Client: A phenylalanine sits on a strand of my target, among tyrosines, aliphatic side chains and lysines. The protein is a T9SS type A sorting domain-containing protein from Flavobacterium, possibly just one domain of it, and my binder is an antibody Fv.

Target: MSFDVQVAIALSPNPSNGELIKINSNLELDVIELYAVNGQLVQKIEQPTRVGEVYELKNLEKGFYLAKITTGAQSVIKKIIVQ

Starting Fv: VH: EVQLVQSGAEVKKPGSSVKVSCKASGYIVSKKILHWVRQAPGQSLEWIGYIFARLDYTDYNQKFKNRATLTVDNPTNTAYMELSSLRSEDTAFYYCVNNSVDTAYWGQGTLVTVSS VL: DIQLTQSPSTLSASVGDRVTITCRASESLPDYGKVYLTWFQQKPGKAPKLLMYAVDKLQSGVPSRFSGSGSGTEFTLTISSLQPDDFATYYCQQLYALRLSFGQGTKVEVK

The predicted pose of the binder on its target:
Amino acid sequence: MSFDVQVAIALSPNPSNGELIKINSNLELDVIELYAVNGQLVQKIEQPTRVGEVYELKNLEKGFYLAKITTGAQSVIKKIIVQ
Amino acid sequence: EVQLVQSGAEVKKPGSSVKVSCKASGYIVSKKILHWVRQAPGQSLEWIGYIFARLDYTDYNQKFKNRATLTVDNPTNTAYMELSSLRSEDTAFYYCVNNSVDTAYWGQGTLVTVSS
Amino acid sequence: DIQLTQSPSTLSASVGDRVTITCRASESLPDYGKVYLTWFQQKPGKAPKLLMYAVDKLQSGVPSRFSGSGSGTEFTLTISSLQPDDFATYYCQQLYALRLSFGQGTKVEVK
Repeated sequence: MSFDVQVAIALSPNPSNGELIKINSNLELDVIELYAVNGQLVQKIEQPTRVGEVYELKNLEKGFYLAKITTGAQSVIKKIIVQ
Repeated sequence: EVQLVQSGAEVKKPGSSVKVSCKASGYIVSKKILHWVRQAPGQSLEWIGYIFARLDYTDYNQKFKNRATLTVDNPTNTAYMELSSLRSEDTAFYYCVNNSVDTAYWGQGTLVTVSS
Repeated sequence: DIQLTQSPSTLSASVGDRVTITCRASESLPDYGKVYLTWFQQKPGKAPKLLMYAVDKLQSGVPSRFSGSGSGTEFTLTISSLQPDDFATYYCQQLYALRLSFGQGTKVEVK
């Protein structure tokens, strides 16, 4: 589990129009942080709500994001494209 | 005022490695994305990769993925680019760049010469 | 990754000429509310200098004789009346997904 968190967390659609991005994972996610291209933290979601194995990101503005997703003591970085 | 000051010119033999430093002032280098770009004399600009040290994250041009290593030393606010297995075609000016949509702060460049 | 191709590679011109440089992308550049297409000016022995960003926005201190346009895969930089200070090499750049690429450059030199 801990050594392969990248595979256990999947985002779709990506690219997205920003209305809804689903994060599919059976892991309990603690924090989701979105960083813009200039390195600015633009959104932080603590204790995101899961329905089944799905977490939702809604109403994102157009842009490229680096998403830091934290589960327990581990974190992964995912790229998100909203266009 | 943002400034990026790079280490001095280097002369290297083929097969060795070089480590270029880039000291930032006016901002915390780990909190921003820092790019590295090179330019062979009289040639075009070539992107090497970037580091976002706050996230412990690097991304590389595929051409350099197995030879380039980007790091940041937080206490000294200094970034490093290391290029291994040097060849003569690696002779170039190497730049660190704080580059976003509407800004670009370039280091002064570091000439690395690779010759036998 | 997106490749950028500039034309011409070299351009001979006289002071007062209208100069146009073209940058073509291998695929349409995404619109993130802005299209991240940048122009740099570089003189010998110096680091590149930001000239224009987001296709058509002048950087502070850049003369208004410089203008930019384009969308999709085709972008242009225009100098309406070339001045002695404008003899330099110009590069287009894109930063889609933080992966930079540069055009090969256009050298504007004295005719």

Consultant: That phenylalanine is target F64. I number each chain sequentially and mark the antibody's heavy and light chain residues HC and LC. Every structure and outcome here is predicted, with no binding measurements behind it.

Client: HC R54, in CDR-H2, rests against target Y35. What does R54M do?

Consultant: That candidate is predicted to bind worse than the starting design, so R54 stays. Methionine still reaches Y35, so the contacts don't explain the loss.

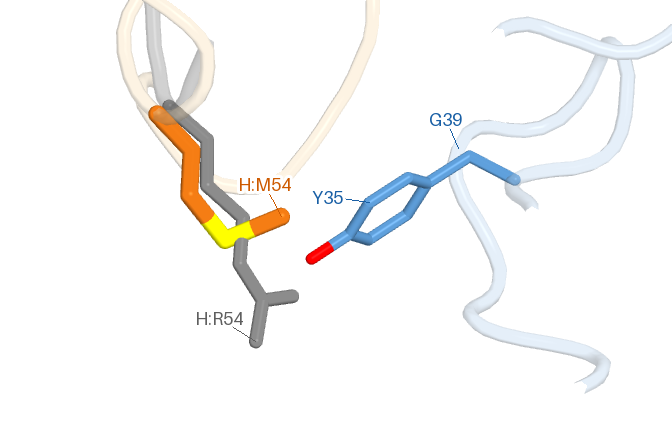
HC R54M beside target Y35 and G39, with the old side chain gray, the new one orange and target residues blue. These views use one predicted model apiece and draw its polar contacts as dashes; only those that persist from model to model count as bonds in the text.

Client: Its neighbor HC L55 lies against target Y35, L66, K68 and I77. How about L55P?

Consultant: It is expected to be a far weaker binder, and the model cannot place it reliably on the target. Proline probably restricts the loop's backbone while removing leucine's reach into that largely hydrophobic patch. We keep leucine.

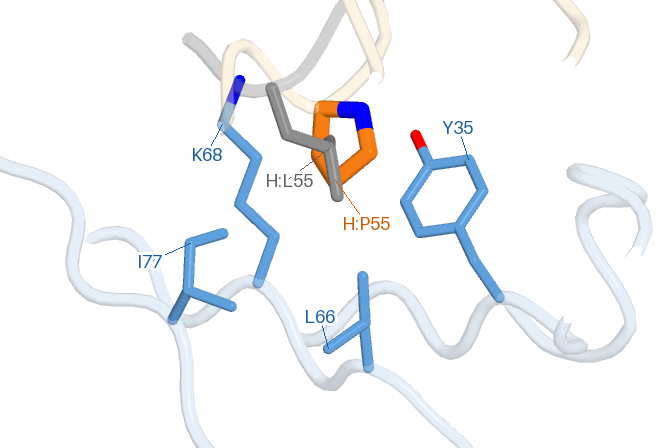
HC L55P with target Y35, L66, K68 and I77.

Client: In CDR-H1, HC K32 only grazes target N38. And K32S?

Consultant: Predicted binding is about the same, and K32 remains. Serine also brushes N38, while LC Y32 picks up target I81 and Q83 to no evident benefit. The lysine's length and charge seem to matter little in this design.

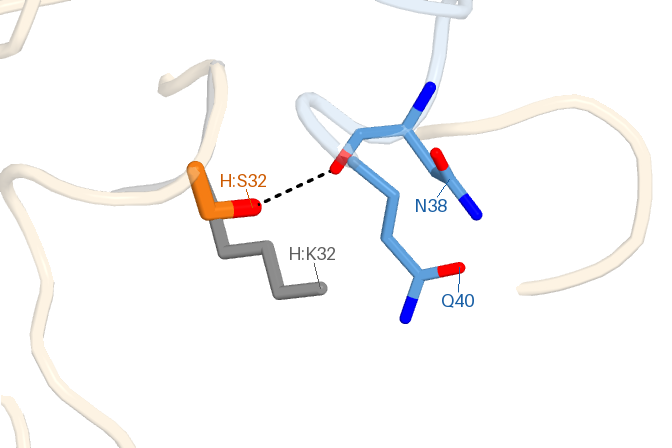
HC K32S with target N38 and Q40.

Client: LC Y32, in CDR-L1, leans on target K62 and G63. What happens with Y32V?

Consultant: This candidate is predicted to bind more tightly and becomes the best design so far. Valine contacts target G63, F64 and Q83, and its backbone forms a hydrogen bond with the backbone of G63. The smaller side chain may let the loop settle closer to the strand.

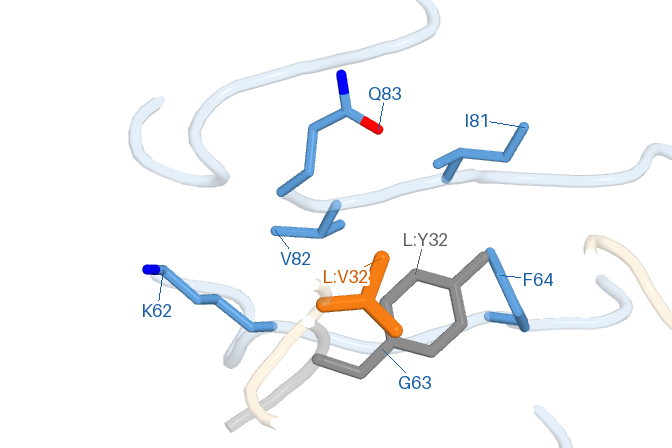
LC Y32V with target K62, G63, F64, I81, V82 and Q83.

Client: On that design, take HC L55 again, against target Y35, L66, K68 and I77. What about L55I?

Consultant: Isoleucine is predicted to improve binding, so it joins LC V32 in the best design so far. It touches the same residues, and HC F52 actually loses a contact with target L66, so the gain has no obvious source. Branching nearer the backbone may fit the patch better, without the constraint of proline's ring.

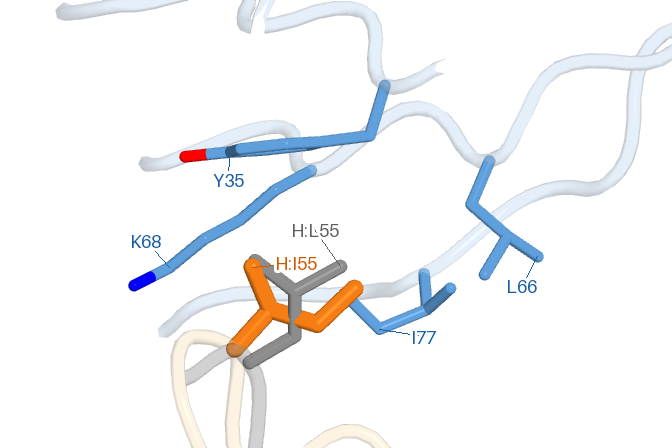
HC L55I with target Y35, L66, K68 and I77.

Client: LC L98, in CDR-L3, sits against target V37, F64 and L66. How does L98F fare?

Consultant: It is a better predicted binder, and F98 is carried forward too. The ring keeps those contacts and adds target A36 and Y65. Elsewhere, LC L95 comes against target V37 and F64, and HC K32 makes a hydrogen bond to the backbone of target N38. A broad, flat side chain probably covers this hydrophobic surface more fully and helps seat its neighbors.

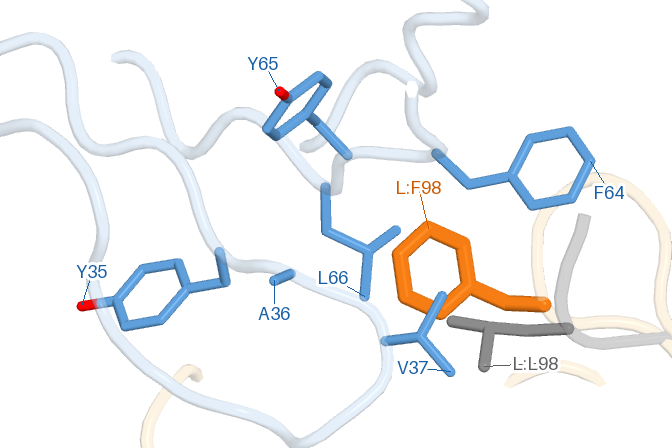
LC L98F with target Y35, A36, V37, F64, Y65 and L66.

Client: HC I33, in CDR-H1, now has only glancing contact with target A36, V37 and L66. What of I33L?

Consultant: It is predicted to bind about as well as the best design so far, which keeps I33. Leucine skims the same residues plus target G39. Either aliphatic shape seems acceptable in this loose fit.

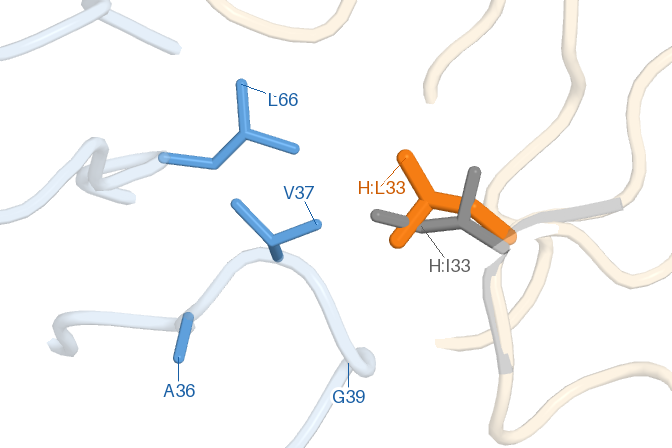
HC I33L with target A36, V37, G39 and L66.

Client: And HC I33K, replacing that same isoleucine near target A36, V37 and L66?

Consultant: Lysine is predicted to impair binding severely, so I33 stays. No dependable bound arrangement emerges. Burying a charge beside these nonpolar residues would be costly, which could explain why leucine is tolerated and lysine is not.

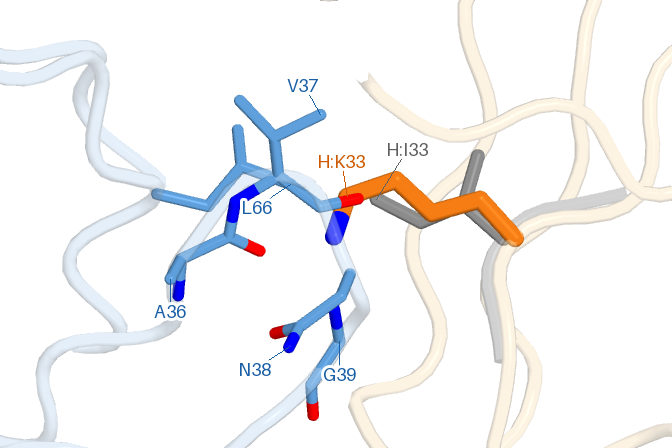
HC I33K laid onto the earlier design's pose, with target A36, V37, N38, G39 and L66.

Client: HC Y57, in CDR-H2, covers target L66 and I77. What does Y57F bring?

Consultant: There is no real change in predicted binding, and tyrosine is retained. Phenylalanine covers the same residues, suggesting that the ring makes the contact and the hydroxyl adds little.

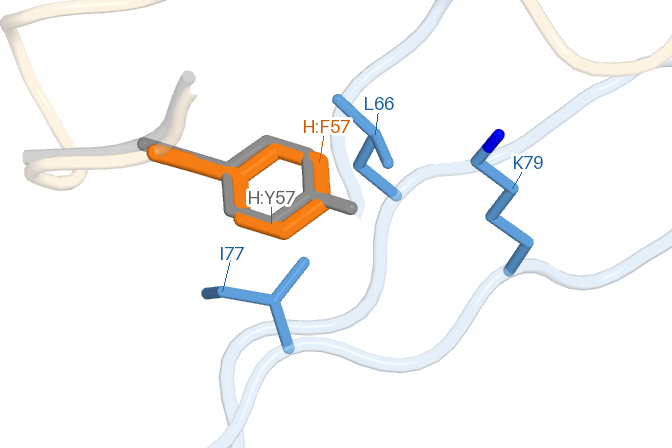
HC Y57F with target L66, I77 and K79.

Client: In CDR-H3, HC S100 lightly touches target N38. How about S100T?

Consultant: The candidate is expected to be a comparable binder, so serine stays. Threonine has no consistent contact with the target, and the hydrogen bond from HC K32 to target N38 disappears. Neither interaction appears essential.

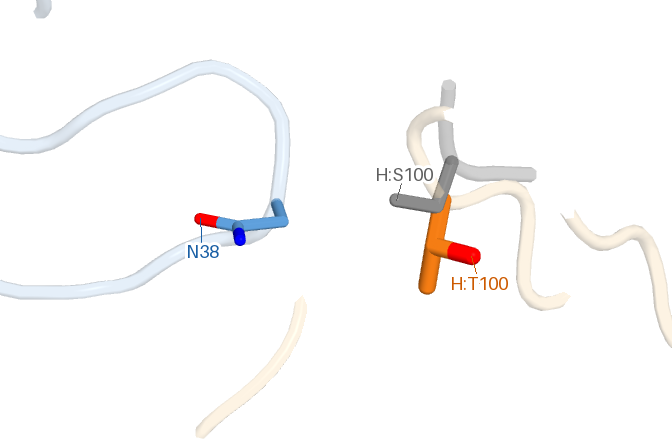
HC S100T with target N38.

Client: LC G33, in CDR-L1, just reaches target K62. What happens with G33K?

Consultant: It is predicted to bind much as before, and we keep glycine. Lysine forms a salt bridge with target E61, and LC V32 gains contact with target K62 but loses its backbone hydrogen bond to G63. These changes may cancel, or the salt bridge may be worth little at the edge of the site, where water competes.

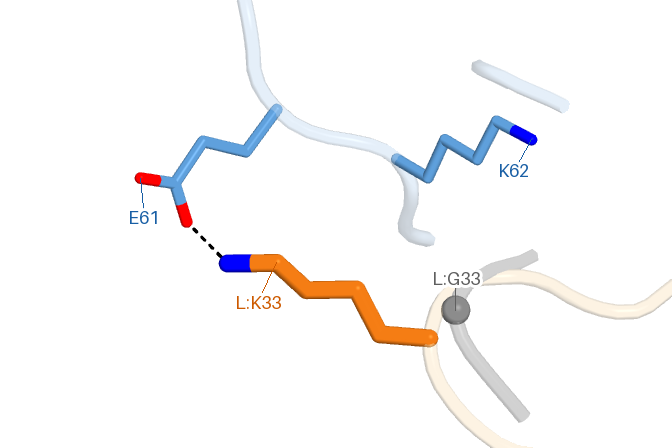
LC G33K with target E61 and K62.

Client: LC F98 spans target A36, V37, F64, Y65 and L66. What about F98D?

Consultant: That replacement is predicted to bind more weakly, so F98 stays. Aspartate forms a salt bridge with target K79, but of the ring's contacts it keeps only L66. HC Y57 loses target L66, LC Y36 loses target V37, and HC K32 loses its hydrogen bond to target N38. HC I33 gains target V37 and LC P30 gains target F64, evidently too little to compensate. The order of phenylalanine, then leucine, then aspartate suggests that hydrophobic coverage matters more here than a charge pair.

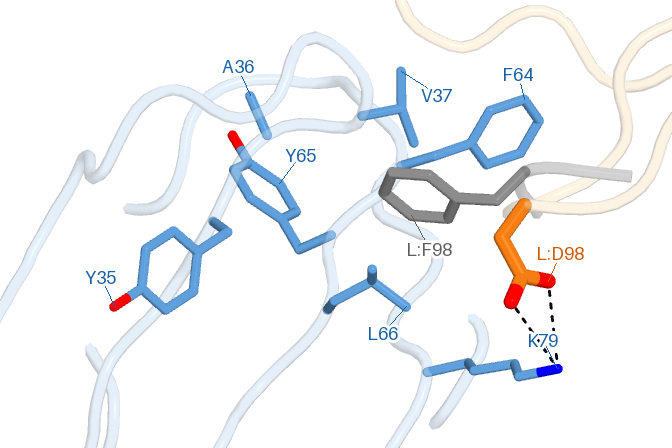
LC F98D with target Y35, A36, V37, F64, Y65, L66 and K79.

Client: LC D31, in CDR-L1, brushes target K62 and Q83. And D31E?

Consultant: Predicted binding holds about level, leaving D31 in place. The longer acid still only brushes those residues, and LC V32 loses its backbone hydrogen bond to target G63. As with LC G33K, that loss brings no clear penalty, so the bond alone may not explain valine's advantage.

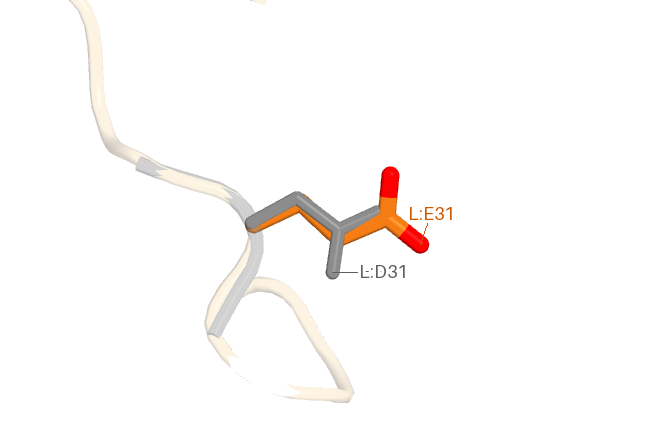
LC D31E, with no target residue close enough to be drawn.

Client: Back to HC R54, resting on target Y35. How does R54T do?

Consultant: It is a similar predicted binder to the best design so far, which retains arginine. Threonine also contacts Y35, so a positive charge seems unnecessary. Both residues are polar, unlike methionine, which might suit this spot. However, methionine was compared in the starting design, so that inference is tentative.

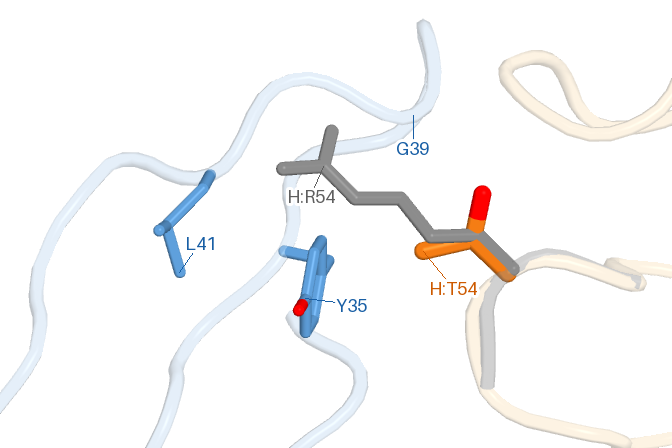
HC R54T with target Y35, G39 and L41.

Client: LC A97, in CDR-L3, makes a hydrogen bond from its backbone to target K79. What does A97V do?

Consultant: The candidate is predicted to bind neither better nor worse, and alanine stays. Valine lies against target F64, K79 and I81, and LC P30 gains contact with F64, but the hydrogen bond is gone. The added nonpolar contact may simply offset the lost polar one.

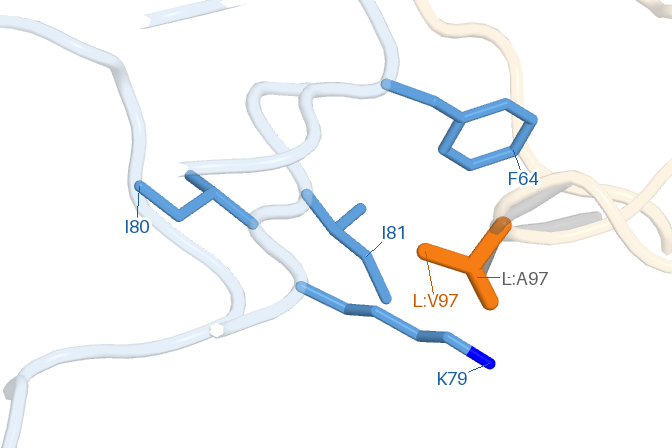
LC A97V with target F64, K79, I80 and I81.

Client: HC K31, in CDR-H1, skims target N38 and G39. What about K31H?

Consultant: Binding is predicted to be essentially unchanged, so K31 remains. Histidine makes the same faint contacts, and the position probably lies too far out for this replacement to matter.

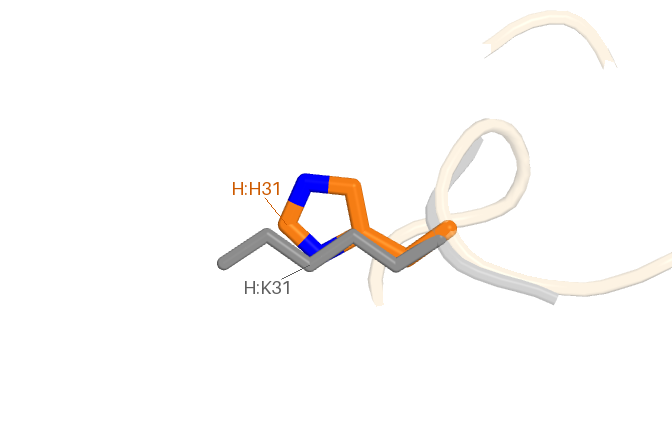
HC K31H, with no target residue close enough to be drawn.

Client: Consider HC S100 again, with its light touch on target N38. How does S100H fare?

Consultant: It is expected to be about as strong a binder, and serine is kept. Histidine sits more firmly against N38. Since threonine loses that contact with equally little effect, it probably contributes little.

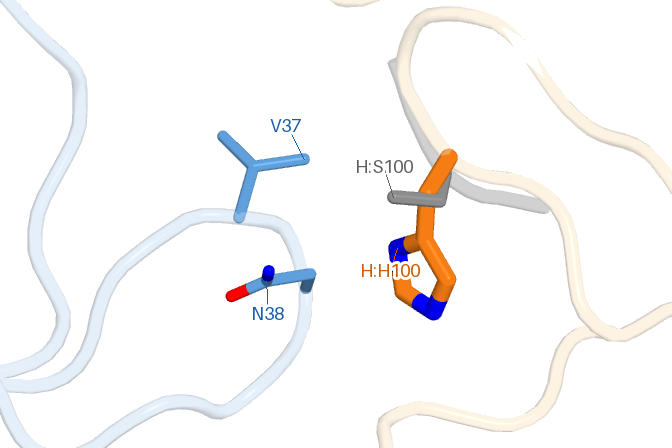
HC S100H with target V37 and N38.

Client: Which design comes out best overall?

Consultant: The one carrying HC L55I and LC Y32V/L98F. It is predicted to bind far better than the starting design, and its interface is modelled with confidence.

Final Fv: VH: EVQLVQSGAEVKKPGSSVKVSCKASGYIVSKKILHWVRQAPGQSLEWIGYIFARIDYTDYNQKFKNRATLTVDNPTNTAYMELSSLRSEDTAFYYCVNNSVDTAYWGQGTLVTVSS VL: DIQLTQSPSTLSASVGDRVTITCRASESLPDVGKVYLTWFQQKPGKAPKLLMYAVDKLQSGVPSRFSGSGSGTEFTLTISSLQPDDFATYYCQQLYAFRLSFGQGTKVEVK

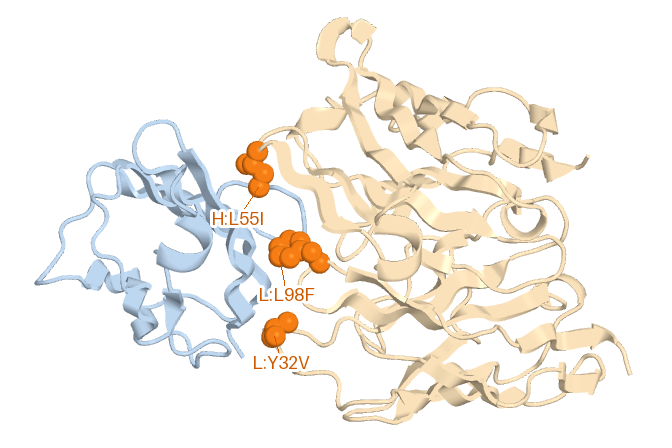
The whole final complex, with the target pale blue, the binder pale orange and side chains that differ from the start as orange spheres.

Client: So what does this target want from a binder?

Consultant: The predictions favor well-fitted hydrophobic coverage around target V37, F64 and L66. That means a large aromatic at LC 98, flanked by LC Y36, L95 and Y96, and a compact valine at LC 32 beside target G63 and F64. On the patch formed by target Y35, L66, K68 and I77, they favor isoleucine at HC 55, with either tyrosine or phenylalanine at HC 57. HC 33 suits an aliphatic side chain.

HC F52 also rests on target Y35, and HC D59 forms a salt bridge with target K79, which has the like charge of LC R99 nearby. No candidate changes those binder residues, so their importance is untested.

The predictions argue most strongly against proline at HC 55 and lysine at HC 33, and also against aspartate at LC 98 and methionine at HC 54. The extra contacts tried at the edges, with target N38 or E61, bring no predicted gain.